Substitutions in an antibody Fv against transcription factor Pcc1

The target was transcription factor Pcc1 from Candidatus Woesearchaeota.

Target sequence: MNYSVCVNAPFVEMLDTFKQEKLGGQRCDVVIKKDDDRLVFEVTAADSIALRATLNAITKLFTVCEKGNKL

Starting Fv, with heavy chain (HC) and light chain (LC) each numbered sequentially: VH: QVQLKESGPGLVAPSQSLSITCTVSGFPLADLRIHWVRQPPGKGLEWLGMMLLLGRTAYNSALKSRLSISKDNSKSQVFLKMNSLQTDDTAMYYCASSLFIFGERKDYWGQGTSVTVSS VL: DIVMTQSPSSLAMSVGQKVTMNCKSSQSLYDKNFDTNYLAWYQQKPGQSPKLLIYFASNRASGVPDRFIGSGSGTDFTLTISSVEAEDLADYFCQQEYGFPLTFGGGTKVEIK

Predicted complex (target, then binder):
């Protein structure tokens, strides 16, 4: 059983941050693509626990990107 | 203002361990990637390793067996430890980080701390 | 490890002249998924910490003057100072950010006559 989620984010300038963090793992795949002005995260996970952990990691990184703009 | 400041021992004997602290102010450490870079006198820059946002570390391949990077978010401190020092570990040691501010990258570097390895 | 080679090792120029320096990587720094070359340029003035000039091969960092121009792709990169000023006396380093371990080039020393 696979769960899948597609997440779109505006933080194209932060692509090195997302690449370096090596999102995903043994029970979850994360593919990151650039689509015009957006990053597209294609997530597939073997179970809901892996899905939640991966989405939490991704959204944590979104929060970091947003905090930079508050300086 | 985001500021990084290194603090280290100055002089260390050969075969001993080096411990350097990078103290971060003006921004939460939990939201920063922290690099360590060194520069021997009169020479170029050498990347040592980094602490990533999600708690992973990466290290220079040649130095990996002697290096450890850790942090304490509550103290806003990142620690570099290097074992088995030799005289060629004498260098200026820097911590550094990057942020994107309105789509533009800005780097923050400490002023560096000098470490001399001598008998 | 990705090896970064810079040339020339040093050069001297008069104010107003164009400065060109090169950086070569032992493998491509281009990531097709992000359409980006992971190459940065740093300036280090005597007695100072390094300062970021260029990231992603051609983007000027915040506050960097327009005279600093980064170009190139794949394995071959160039930093150009279109009209050098006295304050540009420094060592210049490239760094690949494509993969771990991150690695610096050996540097180019720019002197002003």
């Amino acid at each position: 059983m696979n769960y899948s989620v597609c997440v779109n984010a505006p933080f194209v300038e932060m692509l090195d941050t997302f690449k370096q963090e090596k999102l995903g793992g043994q029970r979850c795949d994360v593919v990151i693509k650039k689509d015009d002005d957006r990053l597209v995260f294609e997530v597939t996970a073997a179970d809901s626990i892996a899905l939640r952990a991966t989405l939490n990691a991704i959204t944590k990184l979104f929060t970091v990107c947003e905090k930079g703009n508050k300086l | 203002q985001v500021q990084l400041k290194e603090s280290g021992p100055g002089l260390v004997a050969p075969s001993q361990s080096l411990s350097i602290t990078c103290t971060v102010s003006g921004f939460p450490l939990a939201d920063l990637r922290i690099h360590w870079v060194r520069q021997p006198p009169g020479k170029g820059l050498e990347w040592l390793g980094m602490m990533l946002l999600l708690g992973r570390t990466a290290y220079n391949s040649a130095l990996k067996s002697r290096l450890s990077i850790s942090k304490d978010n509550s103290k806003s401190q990142v620690f570099l430890k290097m074992n088995s020092l030799q005289t060629d570990d004498t260098a200026m040691y820097y911590c550094a980080s990057s942020l994107f501010i309105f789509g533009e990258r800005k780097d923050y570097w400490g002023q560096g701390t000098s470490v001399t390895v001598s008998s | 490890d990705i090896v970064m080679t810079q040339s020339p090792s040093s050069l001297a120029m008069s104010v107003g002249q164009k400065v060109t320096m090169n950086c070569k990587s032992s493998q491509s720094l281009y990531d097709k998924n992000f359409d980006t070359n992971y190459l940065a340029w740093y300036q280090q003035k005597p007695g100072q910490s390094p300062k970021l000039l260029i990231y992603f091969a051609s983007n000027r960092a915040s506050g960097v003057p327009d005279r600093f121009i980064g170009s190139g792709s794949g394995t071959d990169f160039t930093l150009t100072i279109s009209s050098v000023e006295a304050e540009d006396l420094a060592d210049y380093f490239c760094q690949q950010e494509y993969g771990f371990p991150l690695t610096f080039g050996g540097g180019t020393k720019v002197e002003i006559k």

All structures and effects on binding were computed, not measured.

In the first round, LC Phe100 to Trp preserved predicted binding. The phenylalanine in CDR-L3 had rested against target Gln20 and Lys22, while the tryptophan kept only Lys22. The larger ring apparently offered no advantage, and the starting sequence remained the working design.

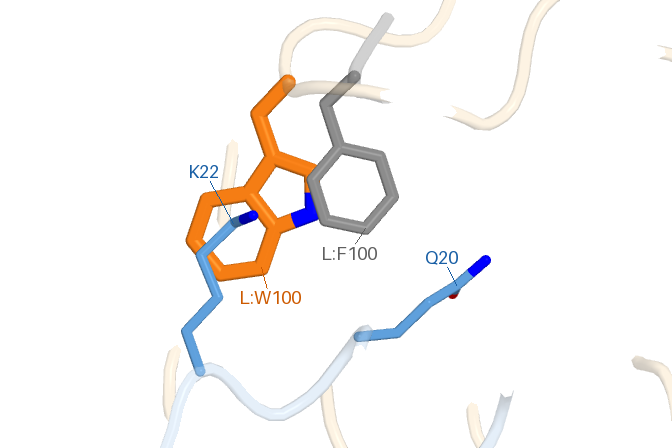
LC Phe100 to Trp beside target Gln20 and Lys22, with the old side chain gray, the new one orange and target residues blue. Each close-up shows one of several predicted models, with close polar atoms joined by dashes; the text counts only contacts that most of the models share.

Benchmarked against the working design, HC Leu53 to Ala ranked lower for predicted binding. This CDR-H2 leucine had made a backbone hydrogen bond to target Glu21 and lain against that residue and the helical Leu61 and Val64. The variant could not be placed reliably, but a methyl group was probably too small to cover that hydrophobic patch. Leucine stayed.

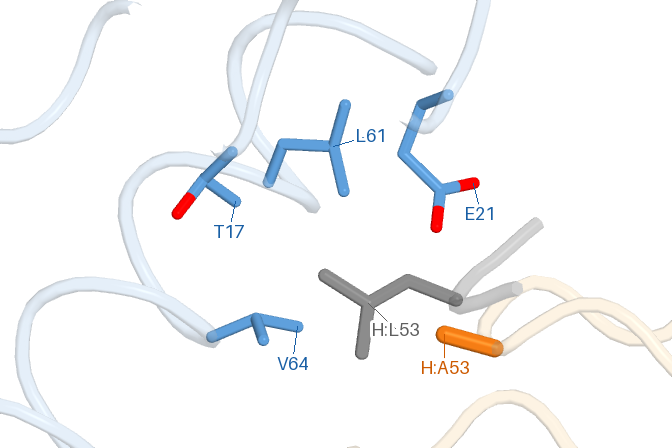
HC Leu53 to Ala with target Thr17, Glu21, Leu61 and Val64.

Next came HC Phe27 to Arg, which was predicted to bind more weakly and was dropped. The CDR-H1 ring had leaned on target Lys67 and Leu71. The arginine's position was uncertain, though trading a nonpolar surface for a positive charge near a lysine was a plausible cost.

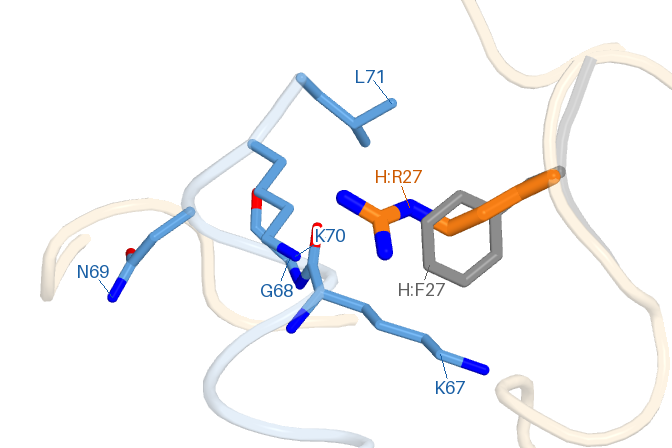
HC Phe27 to Arg, laid onto the earlier pose, with target Lys67, Gly68, Asn69, Lys70 and Leu71.

With HC Phe27 to Tyr, HC Leu53 to Pro and HC Phe100 to Trp in place, the modelled engagement was worse. Besides the two sites just described, this altered the CDR-H3 ring that had contacted target Glu13 and Met14. Proline lacks a backbone NH and restricts loop shape, but without a trustworthy complex or separate variants, no one substitution could be blamed. None was kept.

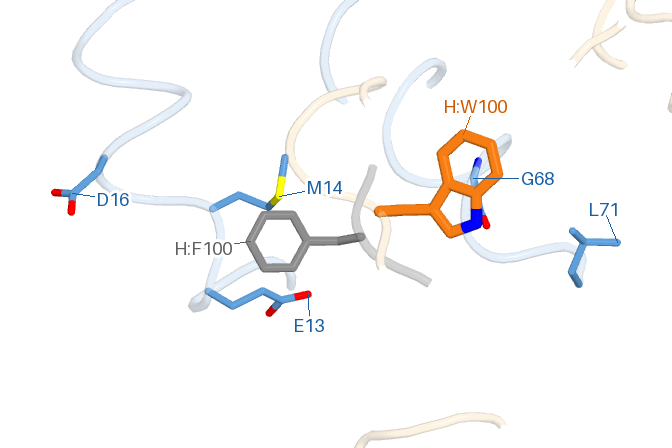
HC Phe100 to Trp with target Glu13, Met14, Asp16, Gly68 and Leu71.

For HC Leu53 to Phe, predicted binding went down sharply. Again no dependable binding mode emerged. Together with the alanine result, this suggested that the space by target Glu21, Leu61 and Val64 suited a medium aliphatic side chain and had little room for a rigid ring. The working design was unchanged.

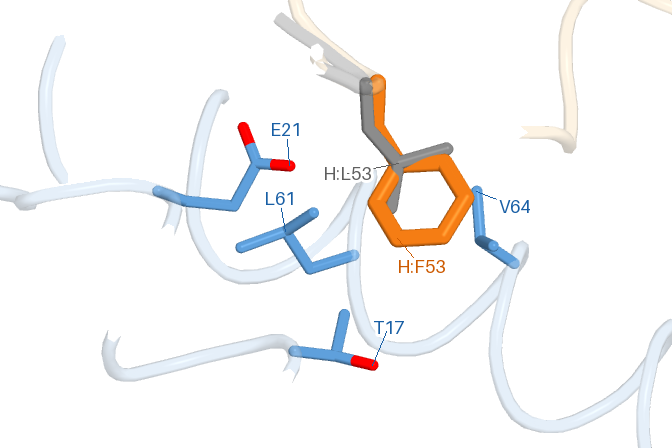
HC Leu53 to Phe with target Thr17, Glu21, Leu61 and Val64.

Introduced together, HC Leu52 to Arg, HC Phe102 to Tyr and LC Phe34 to Leu tightened predicted binding, and all were carried forward. HC Phe102 had only grazed target Asn69 and Leu71, whereas the tyrosine settled against Asn69 and hydrogen bonded with it. HC Arg52 made no lasting contact where leucine had met target Gln20 and Glu21. In CDR-L1, LC Phe34 had covered target Leu15, Lys19, Ile32 and Leu39, of which leucine retained Lys19. The binder also shifted, with HC Arg33 moving its salt bridge from target Asp16 to Glu21, so the gain could not be assigned to any one change.

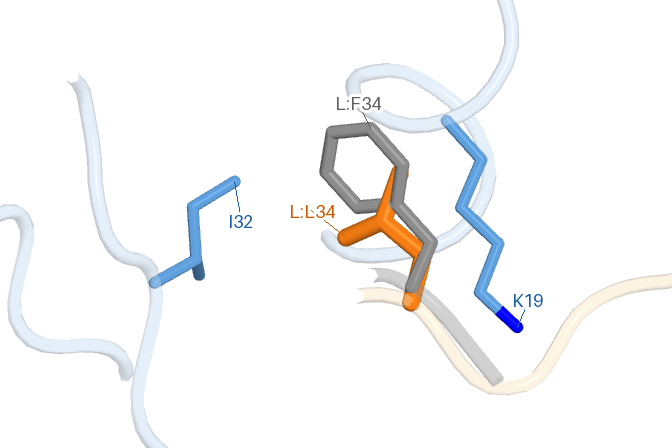
LC Phe34 to Leu with target Lys19 and Ile32, the old binder laid onto the new pose.

Against this new working design, HC Leu53 to Ile ranked higher for predicted binding and was kept. In the shifted complex, leucine had reached only target Glu21 and Leu61. Isoleucine added Lys60 and Val64. The two side chains are equal in size, so branching closer to the backbone probably gave a better fit to the helix.

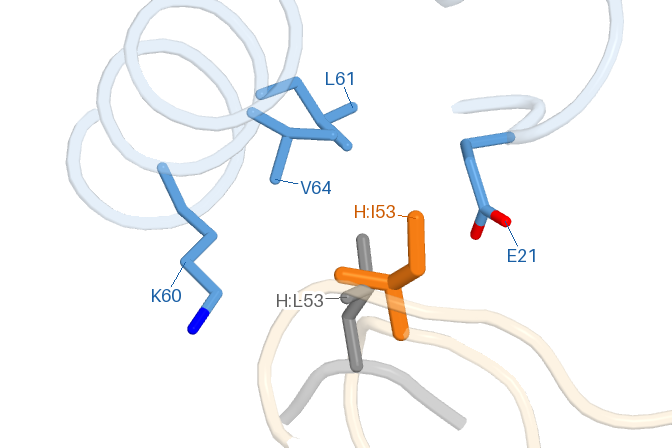
HC Leu53 to Ile with target Glu21, Lys60, Leu61 and Val64.

The following round tested LC Tyr38 to Phe, which was predicted to bind far more weakly and was rejected. Both rings sat against target Lys19 and Lys22, but only tyrosine could hydrogen bond to the Lys19 backbone. Losing that bond was the likely cost in this particular arrangement.

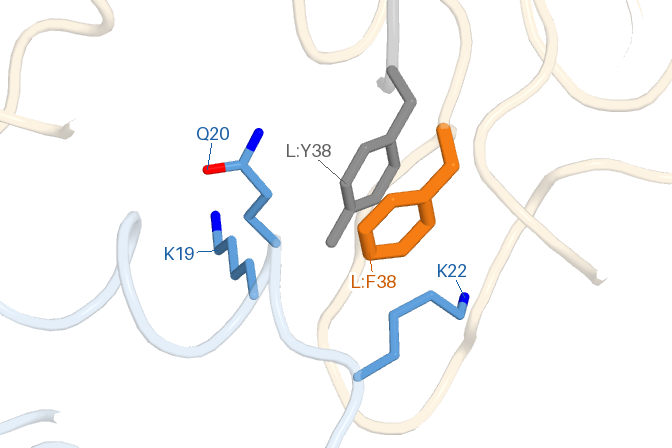
LC Tyr38 to Phe with target Lys19, Gln20 and Lys22.

With HC Phe100 to Tyr in place, the target was engaged better in the prediction. Phenylalanine had by then been lying against target Asp16, Thr17 and Gln20. Tyrosine lay along Glu13, Met14 and Asp16 and hydrogen bonded to Asp16. A ring with a hydroxyl seemed well matched to this mix of methionine and acidic residues, and it joined the working design.

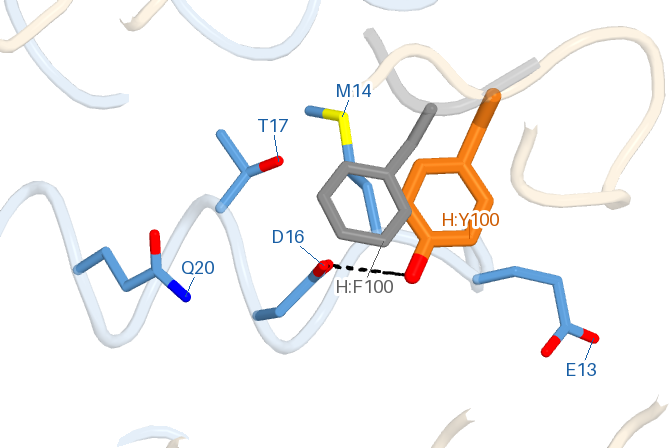
HC Phe100 to Tyr with target Glu13, Met14, Asp16, Thr17 and Gln20.

On reverting HC Arg52 to Leu, computed binding went down. The arginine had now found a hydrogen bond to the backbone of target Gln20, alongside contact with Glu21. Leucine touched both but could not make that bond, and HC His35 lost its own bond to Gln20. These polar contacts may have mattered in this background, and arginine was retained.

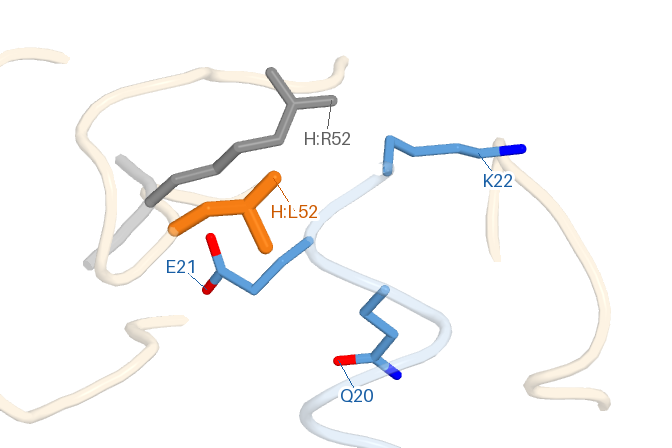
HC Arg52 to Leu with target Gln20, Glu21 and Lys22.

Engineered into the working design, LC Leu102 to Gln loosened predicted binding and was set aside. The CDR-L3 leucine had hardly reached target Gln20, and glutamine formed a hydrogen bond to it. However, HC His35 lost its bond to Gln20 and HC Arg33 its bond to target Thr17, so the new interaction may simply have displaced existing ones.

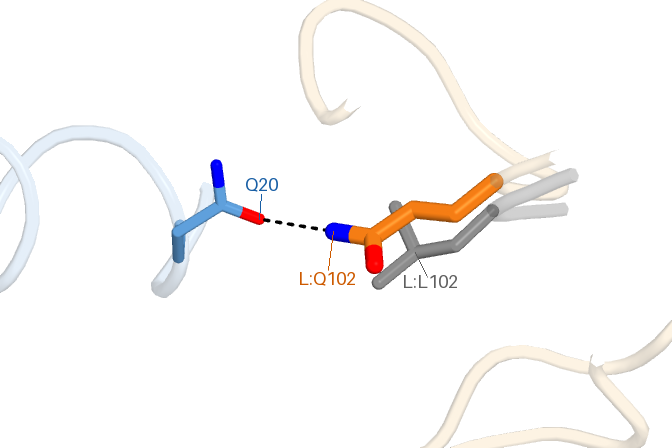
LC Leu102 to Gln with target Gln20.

The variant combining HC Ile53 to Leu, LC Tyr38 to Phe and LC Leu102 to Tyr ranked far lower for predicted binding and was discarded. HC Leu53 gave up target Lys60, Val64 and the backbone bond to Glu21. The LC ring at 38 slid from target Leu15 and Lys19 to Lys19 and Lys22, while LC Tyr102 remained at the fringe of Gln20. The complex rearranged, and HC Arg33 lost the salt bridge it had regained with target Asp16. The result fitted the preference for isoleucine without isolating it.

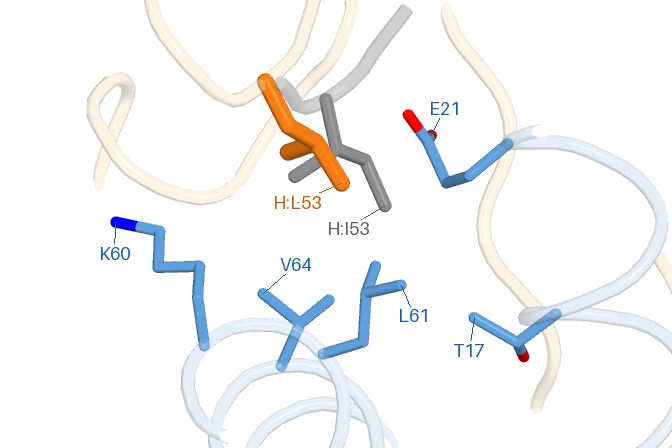
HC Ile53 to Leu with target Thr17, Glu21, Lys60, Leu61 and Val64.

Then came HC Arg52 to Leu, HC Arg56 to Asn, LC Tyr38 to Phe and LC Leu102 to Gln, a combination predicted to bind more strongly. All four entered the working design. HC Leu52 exchanged arginine's hydrogen bond for contact across target Gln20, Glu21 and Lys22. HC Arg56 had bonded to the Lys22 backbone, whereas asparagine nestled against Lys22 and HC Thr57 formed a backbone bond to it. LC Phe38 added target Asp16 to Leu15 and Lys19, and LC Gln102 only skimmed Gln20.

Three of these substitutions had been unfavorable alone, so context clearly mattered. LC Tyr38 had already lost its Lys19 hydrogen bond, perhaps making the hydroxyl dispensable, although that had not rescued the previous combination. Removing positive charge near target Lys22 may have helped, but HC Asn56 was never tested alone.

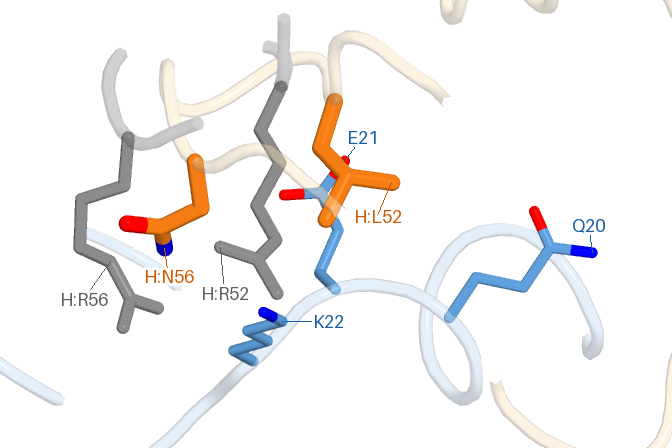
HC Arg52 to Leu and HC Arg56 to Asn with target Gln20, Glu21 and Lys22.

With HC Ile101 to Tyr, HC Arg105 to Ser and LC Phe100 to Leu in place, modelled engagement was much worse, and none was adopted. HC Ile101 had only brushed target Leu71, while tyrosine reached Met14, Gly68 and Asn69 and bonded to the Gly68 backbone. HC Ser105 lost arginine's faint contact with target Asp16, and LC Leu100 largely withdrew from Gln20 and Lys22. HC Tyr100 also left target Glu13 and Met14, so the new contacts may have come at the expense of more useful ones.

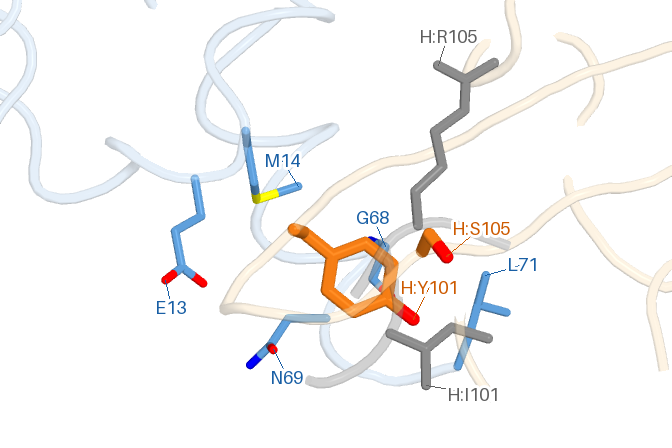
HC Ile101 to Tyr and HC Arg105 to Ser with target Glu13, Met14, Gly68, Asn69 and Leu71, the old binder laid onto the new pose.

For HC Arg33 to His, HC Leu54 to Val, HC Tyr102 to Ile and HC Gly103 to Asn together, predicted binding fell steeply, and the working design stood. Histidine touched target Thr17 and Gln20 but lacked arginine's salt bridge to Asp16 and hydrogen bonds to Asp16 and Gln20. Valine kept the Glu21 backbone bond and contact with Ala57 but fell short of Lys60 and Leu61. HC Ile102 gained a backbone bond to target Asn69, which tyrosine by then scarcely met, and HC position 103 stayed marginal to Glu13. The losses at 33 and 54 were plausible causes, though neither was isolated.

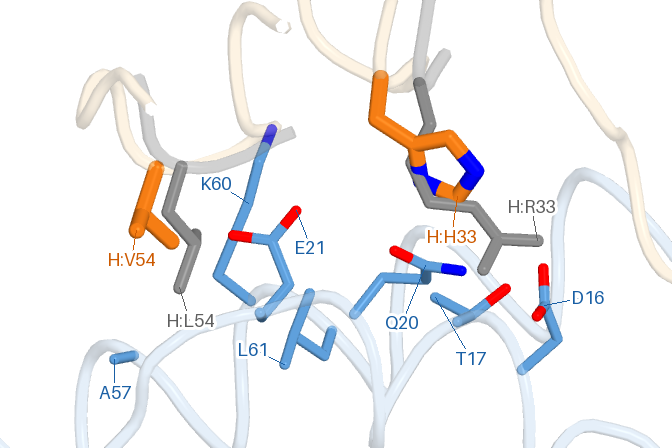
HC Leu54 to Val and HC Arg33 to His with target Asp16, Thr17, Gln20, Glu21, Ala57, Lys60 and Leu61.

The best design overall came from round 13 and ranked far above the start for predicted binding, with a confidently modelled interface. It differed by HC Ile53, Asn56, Tyr100 and Tyr102, and LC Leu34, Phe38 and Gln102.

Final sequence: VH: QVQLKESGPGLVAPSQSLSITCTVSGFPLADLRIHWVRQPPGKGLEWLGMMLILGNTAYNSALKSRLSISKDNSKSQVFLKMNSLQTDDTAMYYCASSLYIYGERKDYWGQGTSVTVSS VL: DIVMTQSPSSLAMSVGQKVTMNCKSSQSLYDKNLDTNFLAWYQQKPGQSPKLLIYFASNRASGVPDRFIGSGSGTDFTLTISSVEAEDLADYFCQQEYGFPQTFGGGTKVEIK

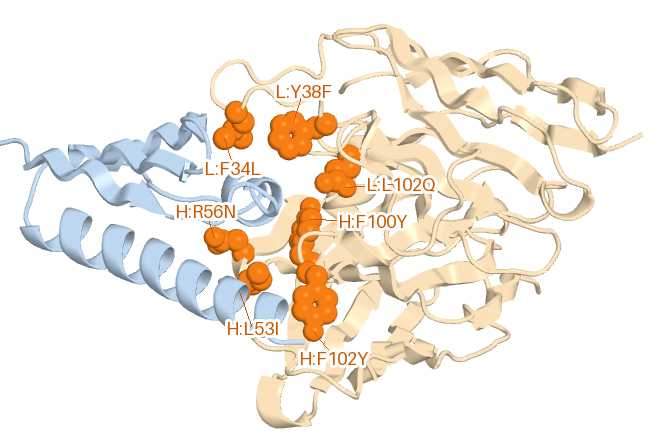
The final complex, with the target pale blue, the binder pale orange and side chains that differ from the start as orange spheres.

Overall, the predictions favored medium aliphatic side chains at HC 53 and 54, especially isoleucine at 53, covering target Leu61 and Val64 while their backbones bonded to Glu21. Around target Asp16 they favored hydrogen bond donors, namely HC Tyr100 and the positively charged HC Arg33. Nonpolar LC Leu34, Phe38 and Phe56 covered target Leu15, an aromatic at LC 100 met Lys22, and HC Phe27 met Leu71. HC Asp31 and LC Asp31, never varied, paired with target Lys67 and Lys19.

The predictions disfavored alanine or phenylalanine at HC 53, arginine at HC 27, and combinations that disrupted the bonds to target Asp16. HC Leu52, LC Phe38 and LC Gln102 were favored as a set with HC Asn56, but not as single substitutions.